Design review: a minibinder against Enterococcus FliJ

A lone tryptophan marks one end of the binding site on the flagellar protein FliJ from Enterococcus. The site runs along the target's helices, and the 86-residue binder lays two helices of its own against it. All structures and binding effects here are computed predictions, not experimental findings.

Target sequence: MDKELFGLRMKVEETEEELNELKKSVGEIPFAYEACQKAINQQKEIWERVLHFSKGTDSERQVYQKLEALEDKQRKFTRAFSMADEEIEKELADRKARYERAEQLFEKGRREVLDENNV

Starting binder: MIDKKIKKFKINKKFFKSLDDVEKIVLKVLMLIADILKNIVKEAEDDDDDDDDDDEEKKKKRIKKLKEAIKEIKEIVKDILEDDED

Predicted starting complex, target first:
Amino acid sequence: MDKELFGLRMKVEETEEELNELKKSVGEIPFAYEACQKAINQQKEIWERVLHFSKGTDSERQVYQKLEALEDKQRKFTRAFSMADEEIEKELADRKARYERAEQLFEKGRREVLDENNV
Amino acid sequence: MIDKKIKKFKINKKFFKSLDDVEKIVLKVLMLIADILKNIVKEAEDDDDDDDDDDEEKKKKRIKKLKEAIKEIKEIVKDILEDDED
Repeated sequence: MDKELFGLRMKVEETEEELNELKKSVGEIPFAYEACQKAINQQKEIWERVLHFSKGTDSERQVYQKLEALEDKQRKFTRAFSMADEEIEKELADRKARYERAEQLFEKGRREVLDENNV
Repeated sequence: MIDKKIKKFKINKKFFKSLDDVEKIVLKVLMLIADILKNIVKEAEDDDDDDDDDDEEKKKKRIKKLKEAIKEIKEIVKDILEDDED
């Protein structure tokens, strides 16, 4: 009984630690993502102005190619982040569920031990 | 030595410097995300504790999607690094 209850307590601590480690790891991602998109959008605005002033000059094609490459990189970044964000959210939900189940099993086991001692 | 063909306009030189800063930020974020995803996959592959066959199929699908996201991140990193041309 003490060994079983100890094992259940250790599982609660293990699942809680796994949940918290992931929360800590992913906590900066939304801020970092928004900062990156803001920087890309600022660069797009600058290149769009440069393109406007470059029309009819020898530089127009080179400026347009740089803007197109930036937009292509932004699309790839956005797609990769969206795929990753979906899977990270699923992993967070899974770790939370495992923690909650471990806690429920521990509380059930603890209550059963207390009831046996009262009989 | 220095790339003289970009000195035509003062704006062009400053503009290229700003692009390098954006690429560095994008690479940092992608590498952070890739590291997190790799750790999730590693823990999932090392964890043999399985209560249910349905959970095993879900786990395999999630691992596959995680590996696909890692692969796309690696392709984007490769594209960014090749565009630098030294």

Each trial applies its swaps to the incumbent, the best design so far. Swapped residues belong to the binder, and the residues they touch belong to the target.

Trial 1. Ile25Val and Leu30Val shorten first-helix side chains that rest on the target's Cys36 and Phe77, respectively. Once they are introduced, the predicted interaction weakens, and the starting design stays. No reliable pose emerges, so lost hydrophobic reach is only a guess, and neither swap can be singled out.

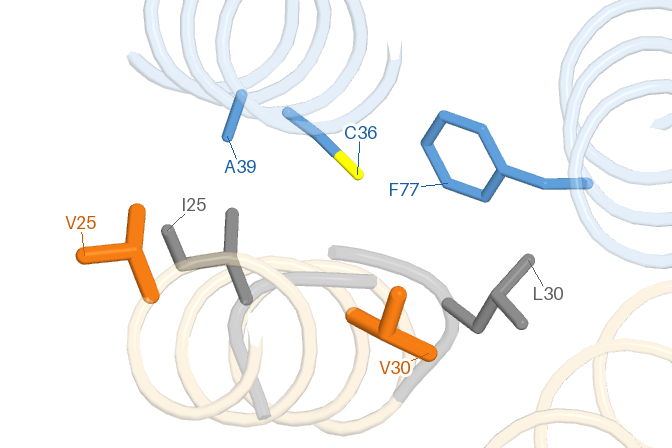
Ile25Val and Leu30Val near Cys36, Ala39 and Phe77, with old side chains gray, new ones orange and target residues blue. Dashes in these pictures mark polar contacts in a single prediction; the text goes by what most predictions agree on, which may be fewer bonds.

Trial 2. Ile25Leu reshapes the contact with Cys36, while Val26Tyr puts a ring where valine meets Cys36, Ile40 and Phe77. Carrying both, the binder is expected to attach about as firmly, and neither is kept. The pose is too uncertain to show how the tyrosine fits.

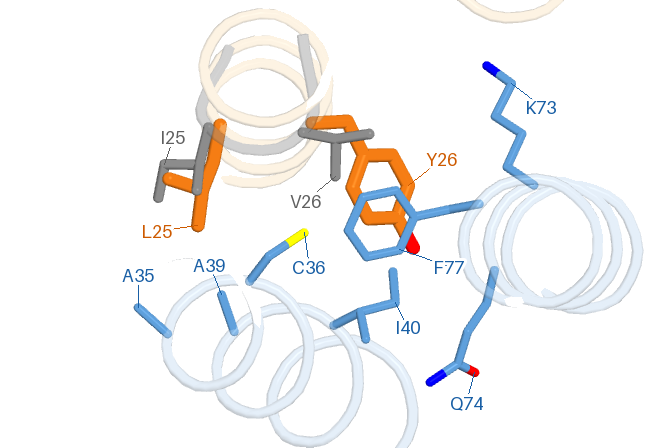
Ile25Leu and Val26Tyr near the target's Cys36, Ile40 and Phe77.

Trial 3. Ile36Leu alters a first-helix contact with Ser25, Val26 and Ile29, and Ala69Gly removes a second-helix methyl that grazes Met83. It would seem that the pair leaves predicted affinity lower, so both are dropped. There is no dependable pose to inspect, though glycine may destabilize the helix.

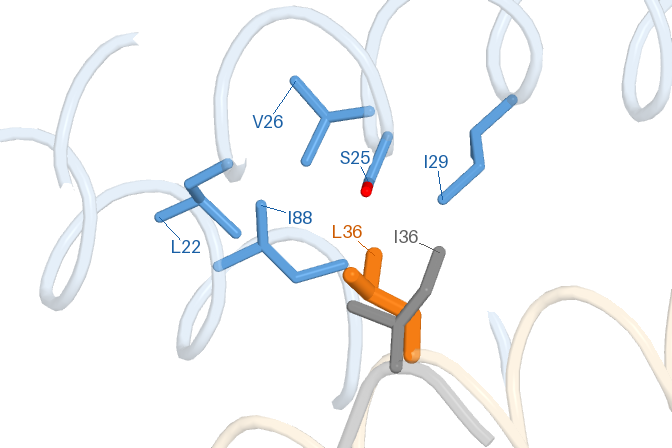
Ile36Leu among the target's Leu22, Ser25, Val26, Ile29 and Ile88.

Trial 4. Leu32Phe enlarges a first-helix residue that only brushes Ile29. Computed affinity following the swap turns out higher, making this the incumbent. The ring now lies against Ile29, plausibly covering hydrophobic surface that leucine could hardly reach.

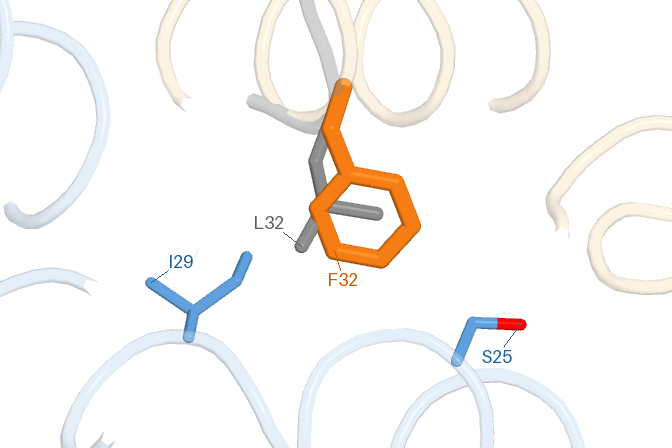
Leu32Phe beside the target's Ser25 and Ile29.

Trial 5. Val26Ala trims the side chain nestled among Cys36, Ile40 and Phe77. The change seems to do little to modelled binding and is set aside. Alanine holds only Phe77, and the binder's Asp79 loses its salt bridge to Lys76. A new contact between the binder's Leu19 and Gln43 may partly compensate.

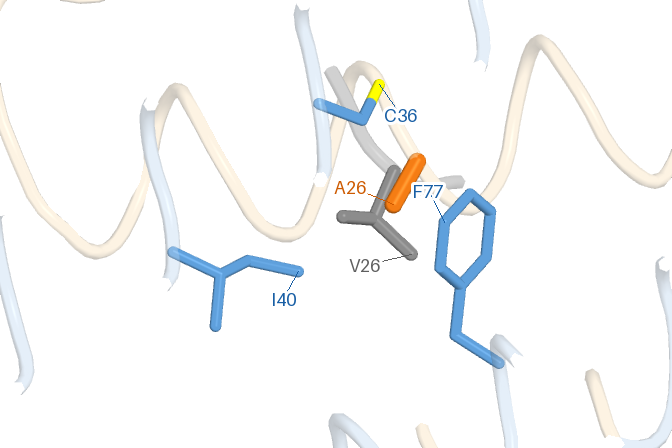
Val26Ala facing the target's Cys36, Ile40 and Phe77.

Trial 6. Glu23Asn neutralizes a first-helix residue salt-bridged to Lys73, and Ile33Leu moves the branch point of one touching Ile29 and Phe81. Flag on this pair: a large predicted affinity gain, and both join the incumbent. Asn23 hydrogen-bonds to Lys73, Leu33 adds Ala84 to its neighbors, and the binder's Ile36 reaches Ile88. A closer hydrophobic fit is a reasonable explanation, but the credit cannot be divided between the swaps.

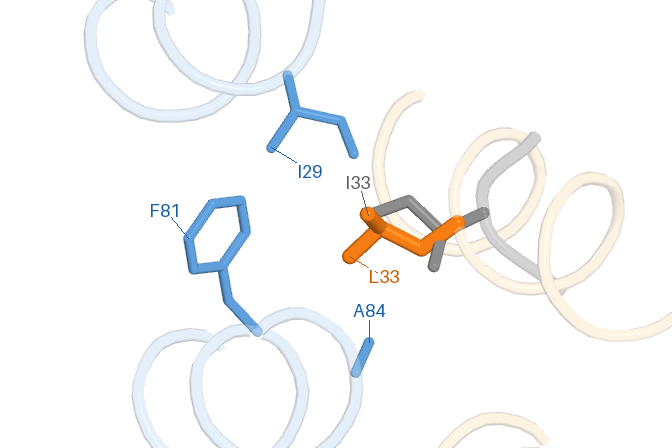
Ile33Leu with the target's Ile29, Phe81 and Ala84.

Trial 7. Ile73Asn and Ile76Pro fall in the second helix, where Ile73 skims Ala80 and Ala84, and Ile76 leans on Lys76 and Ala80. Once they are introduced, the modelled interaction weakens sharply, and both are discarded. The pose shifts, with Asn73 against Lys76 and Pro76 scarcely reaching Lys73, and the binder's Arg62 loses its salt bridge to Glu91. Proline probably distorts the helix, although making position 73 polar could also be costly.

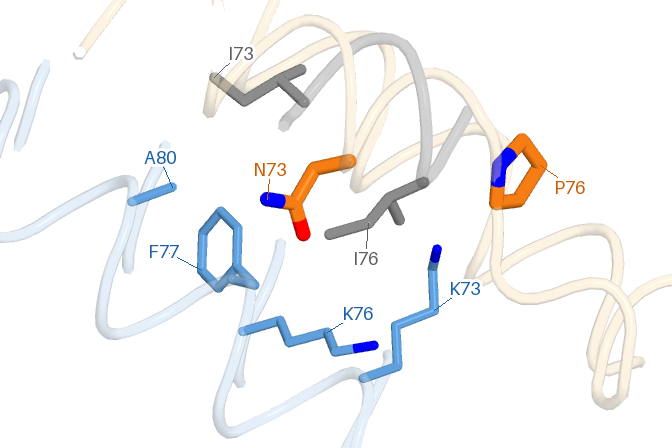
Ile73Asn and Ile76Pro near Lys73, Lys76, Phe77 and Ala80, with the old binder laid onto the new pose.

Trial 8. Phe16Leu changes a loop residue with no stable contact in the incumbent. Glu72Phe replaces a second-helix residue that pairs with Arg79 and touches Met83. Carrying these swaps, the binder is predicted to attach about as firmly, so the incumbent stands. Leu16 stays free, while Phe72 lies across Arg79, Ala80 and Met83. The added packing may just offset the lost salt bridge.

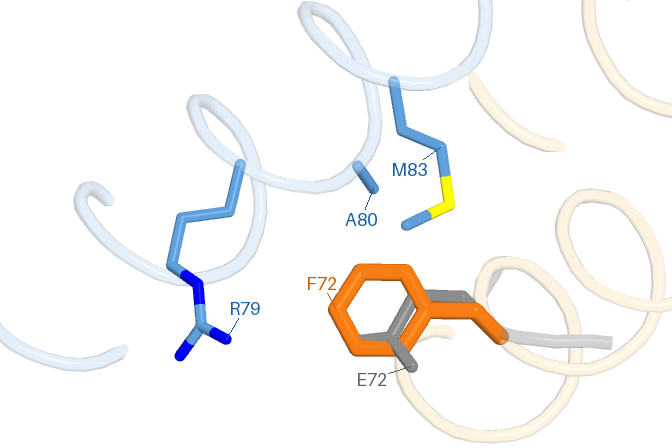
Glu72Phe with the target's Arg79, Ala80 and Met83.

Trial 9. Lys8Thr removes a charge from a loop position that has no lasting target contact. It would seem that this leaves predicted affinity where it was, and it is not adopted. Threonine finds no partner either, which probably explains the indifference.

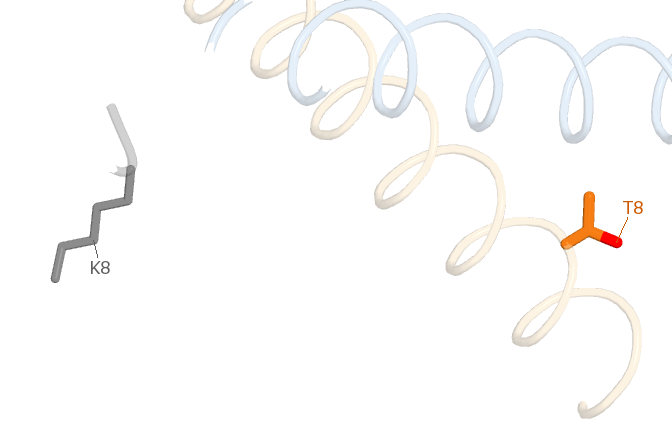
Lys8Thr, with the old binder laid onto the new pose and no target residue close enough to draw.

Trial 10. Ala69Leu extends a side chain that just reaches Met83 and Glu87, and Glu72Tyr replaces the glutamate that meets Arg79 and Met83. Predicted affinity following these swaps turns out higher, and both are carried forward. Leu69 settles against Met83, Ala84 and Glu87, and Tyr72 covers Ala80 and Met83. Burying the surface around Met83 appears to outweigh losing the salt bridge and some packing elsewhere, including the binder's Phe32 against Ile29. The flat result with a ring at 72 in trial 8 hints that Leu69 matters, but neither swap is isolated.

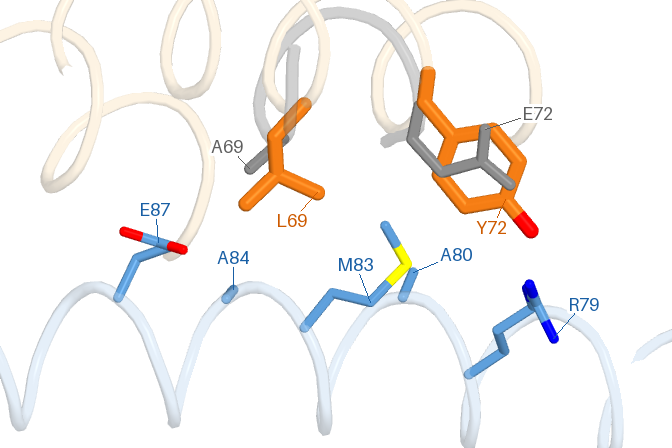
Ala69Leu and Glu72Tyr with the target's Arg79, Ala80, Met83, Ala84 and Glu87.

Trial 11. Ile40Val shortens a first-helix residue resting on Glu91. The change seems to do nothing appreciable to computed binding, so isoleucine stays. Valine keeps the same contact, suggesting that the extra carbon adds little.

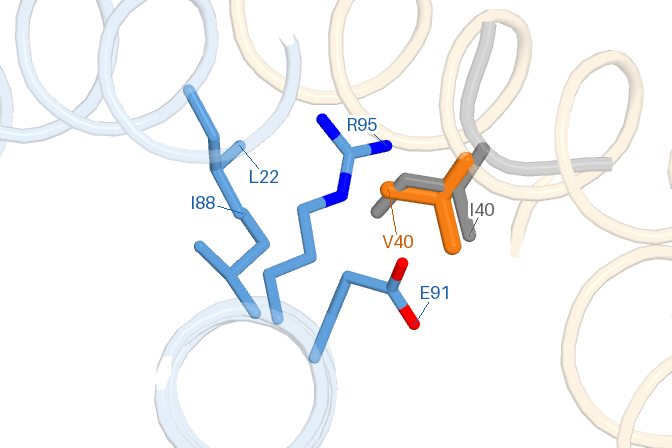
Ile40Val near the target's Leu22, Ile88, Glu91 and Arg95.

Trial 12. Ile36Leu returns alone, at a position now touching Ser25, Ile29 and Ile88. Flag on this swap: probably no effect on predicted affinity, and it is not retained. Leucine keeps Ile88 and exchanges its other partners for Leu22, apparently an even trade. This points toward Ala69Gly as the liability in trial 3, although the incumbent has changed since then.

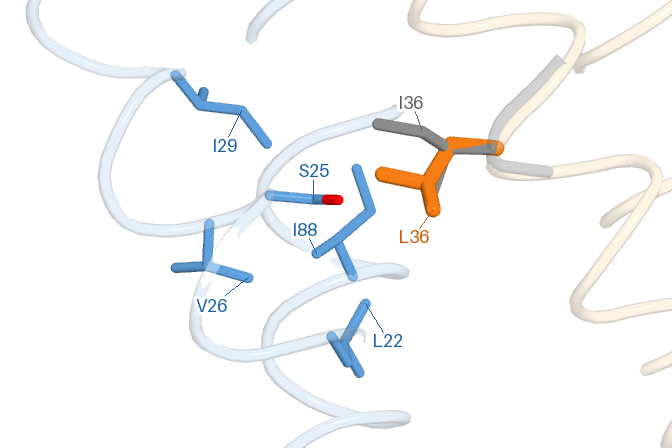
Ile36Leu among the target's Leu22, Ser25, Val26, Ile29 and Ile88.

Trial 13. Val26Ala and Val29Gly cut back neighboring turns of the first helix. Val26 contacts Ile40 and Phe77, while Val29 sits among Ala32, Cys36, Phe77 and Phe81. Once the swaps are introduced, the predicted interaction weakens greatly, and the incumbent remains. Both positions lose Phe77 and keep only glancing contacts, and the binder's Leu33 comes off Ile29. Since Val26Ala alone was tolerated on an earlier design, the likelier cause is Gly29 hollowing the interface and loosening the helix, perhaps compounded by the alanine.

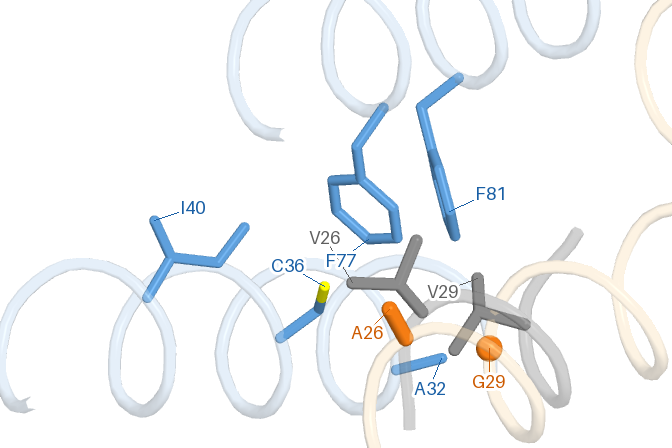
Val26Ala and Val29Gly facing the target's Ala32, Cys36, Ile40, Phe77 and Phe81.

Trial 14. Phe15Asp puts a charge on a loop residue with no persistent contact, and Asp79Glu lengthens the second-helix partner of Lys76. Carrying both, the binder is expected to attach with about equal firmness, and neither is taken up. Asp15 remains unengaged and Glu79 preserves the salt bridge, so either acid seems to serve. The binder's Asp83 also pairs with Lys73, without evident benefit.

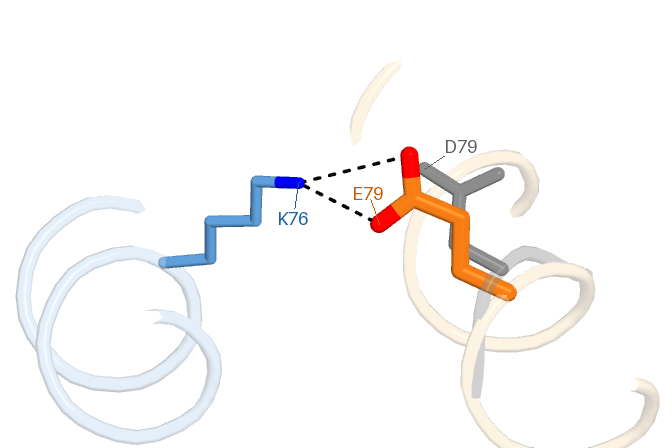
Asp79Glu beside the target's Lys76.

Trial 15. Leu19Val shortens the first-helix residue lying against Gln43, Trp47 and Leu70. It comes with Ile36Leu, at the contact with Ser25, Ile29 and Ile88. It would seem that the pair leaves modelled affinity about where it was, and the incumbent is unchanged. Leu36 again meets Leu22 and Ile88, while Val19 only grazes Gln43 and Trp47. The contacts do not explain why that retreat costs so little.

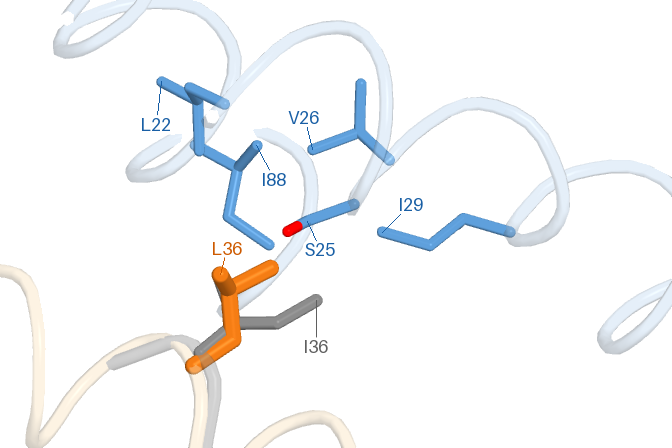
Ile36Leu with the target's Leu22, Ser25, Val26, Ile29 and Ile88.

Trial 16. Arg62Gln neutralizes a second-helix residue that forms salt bridges with Glu87, Glu91 and Asp94 and hydrogen-bonds to the Glu87 backbone. Computed affinity following the swap turns out lower, so arginine stays. Glutamine manages only a faint touch on Asp94. This acidic patch evidently favors a long, positively charged side chain.

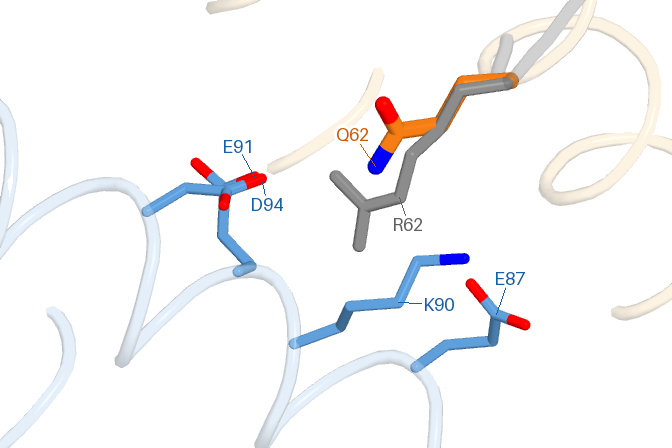
Arg62Gln near the target's Glu87, Lys90, Glu91 and Asp94.

Trial 17. Asn12Ser and Phe15Asp alter loop residues that have no regular hold on the target. The changes seem to do little to predicted binding and are not kept. Neither new side chain engages the target, and the binder's Ile25 slips off Cys36 at no apparent cost.

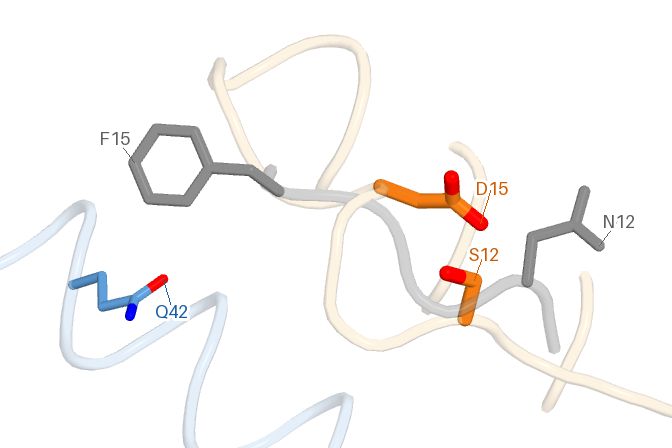
Asn12Ser and Phe15Asp near the target's Gln42.

The best design overall comes from trial 10. It carries Glu23Asn, Leu32Phe, Ile33Leu, Ala69Leu and Glu72Tyr, and is predicted to bind far better than the start, with a confidently modelled interface.

Final binder: MIDKKIKKFKINKKFFKSLDDVNKIVLKVLMFLADILKNIVKEAEDDDDDDDDDDEEKKKKRIKKLKELIKYIKEIVKDILEDDED

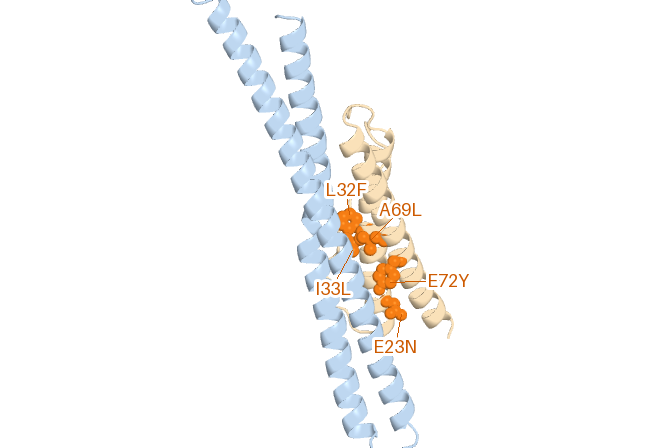
The final complex, with the target pale blue, the binder pale orange and side chains that differ from the start as orange spheres.

The predictions favor a continuous hydrophobic face on the binder's first helix. Val29 and Leu30 cover the target's Phe77, with Val29 also reaching Phe81, and Leu33 spans Ile29, Phe81 and Ala84. Medium aliphatic side chains suit this stretch. Positions 26, 36 and 40 tolerate modest changes, as does 19 beside Trp47. Phenylalanine is favored at binder position 32, though its contact with Ile29 does not persist. Neutral Asn23, introduced together with Leu33, is a suitable partner for the target's Lys73.

On the second helix, the models favor Leu69 and Tyr72 together over the target's Met83, and arginine at 62 against Glu87, Glu91 and Asp94. Either acid at binder position 79 pairs with Lys76, and the loop swaps tried offer no predicted gain. The changes to avoid are removing the charge at 62, shortening 25 and 30 together, and putting glycine or proline into the contacting helices, bearing in mind that those residues were only tried alongside other swaps.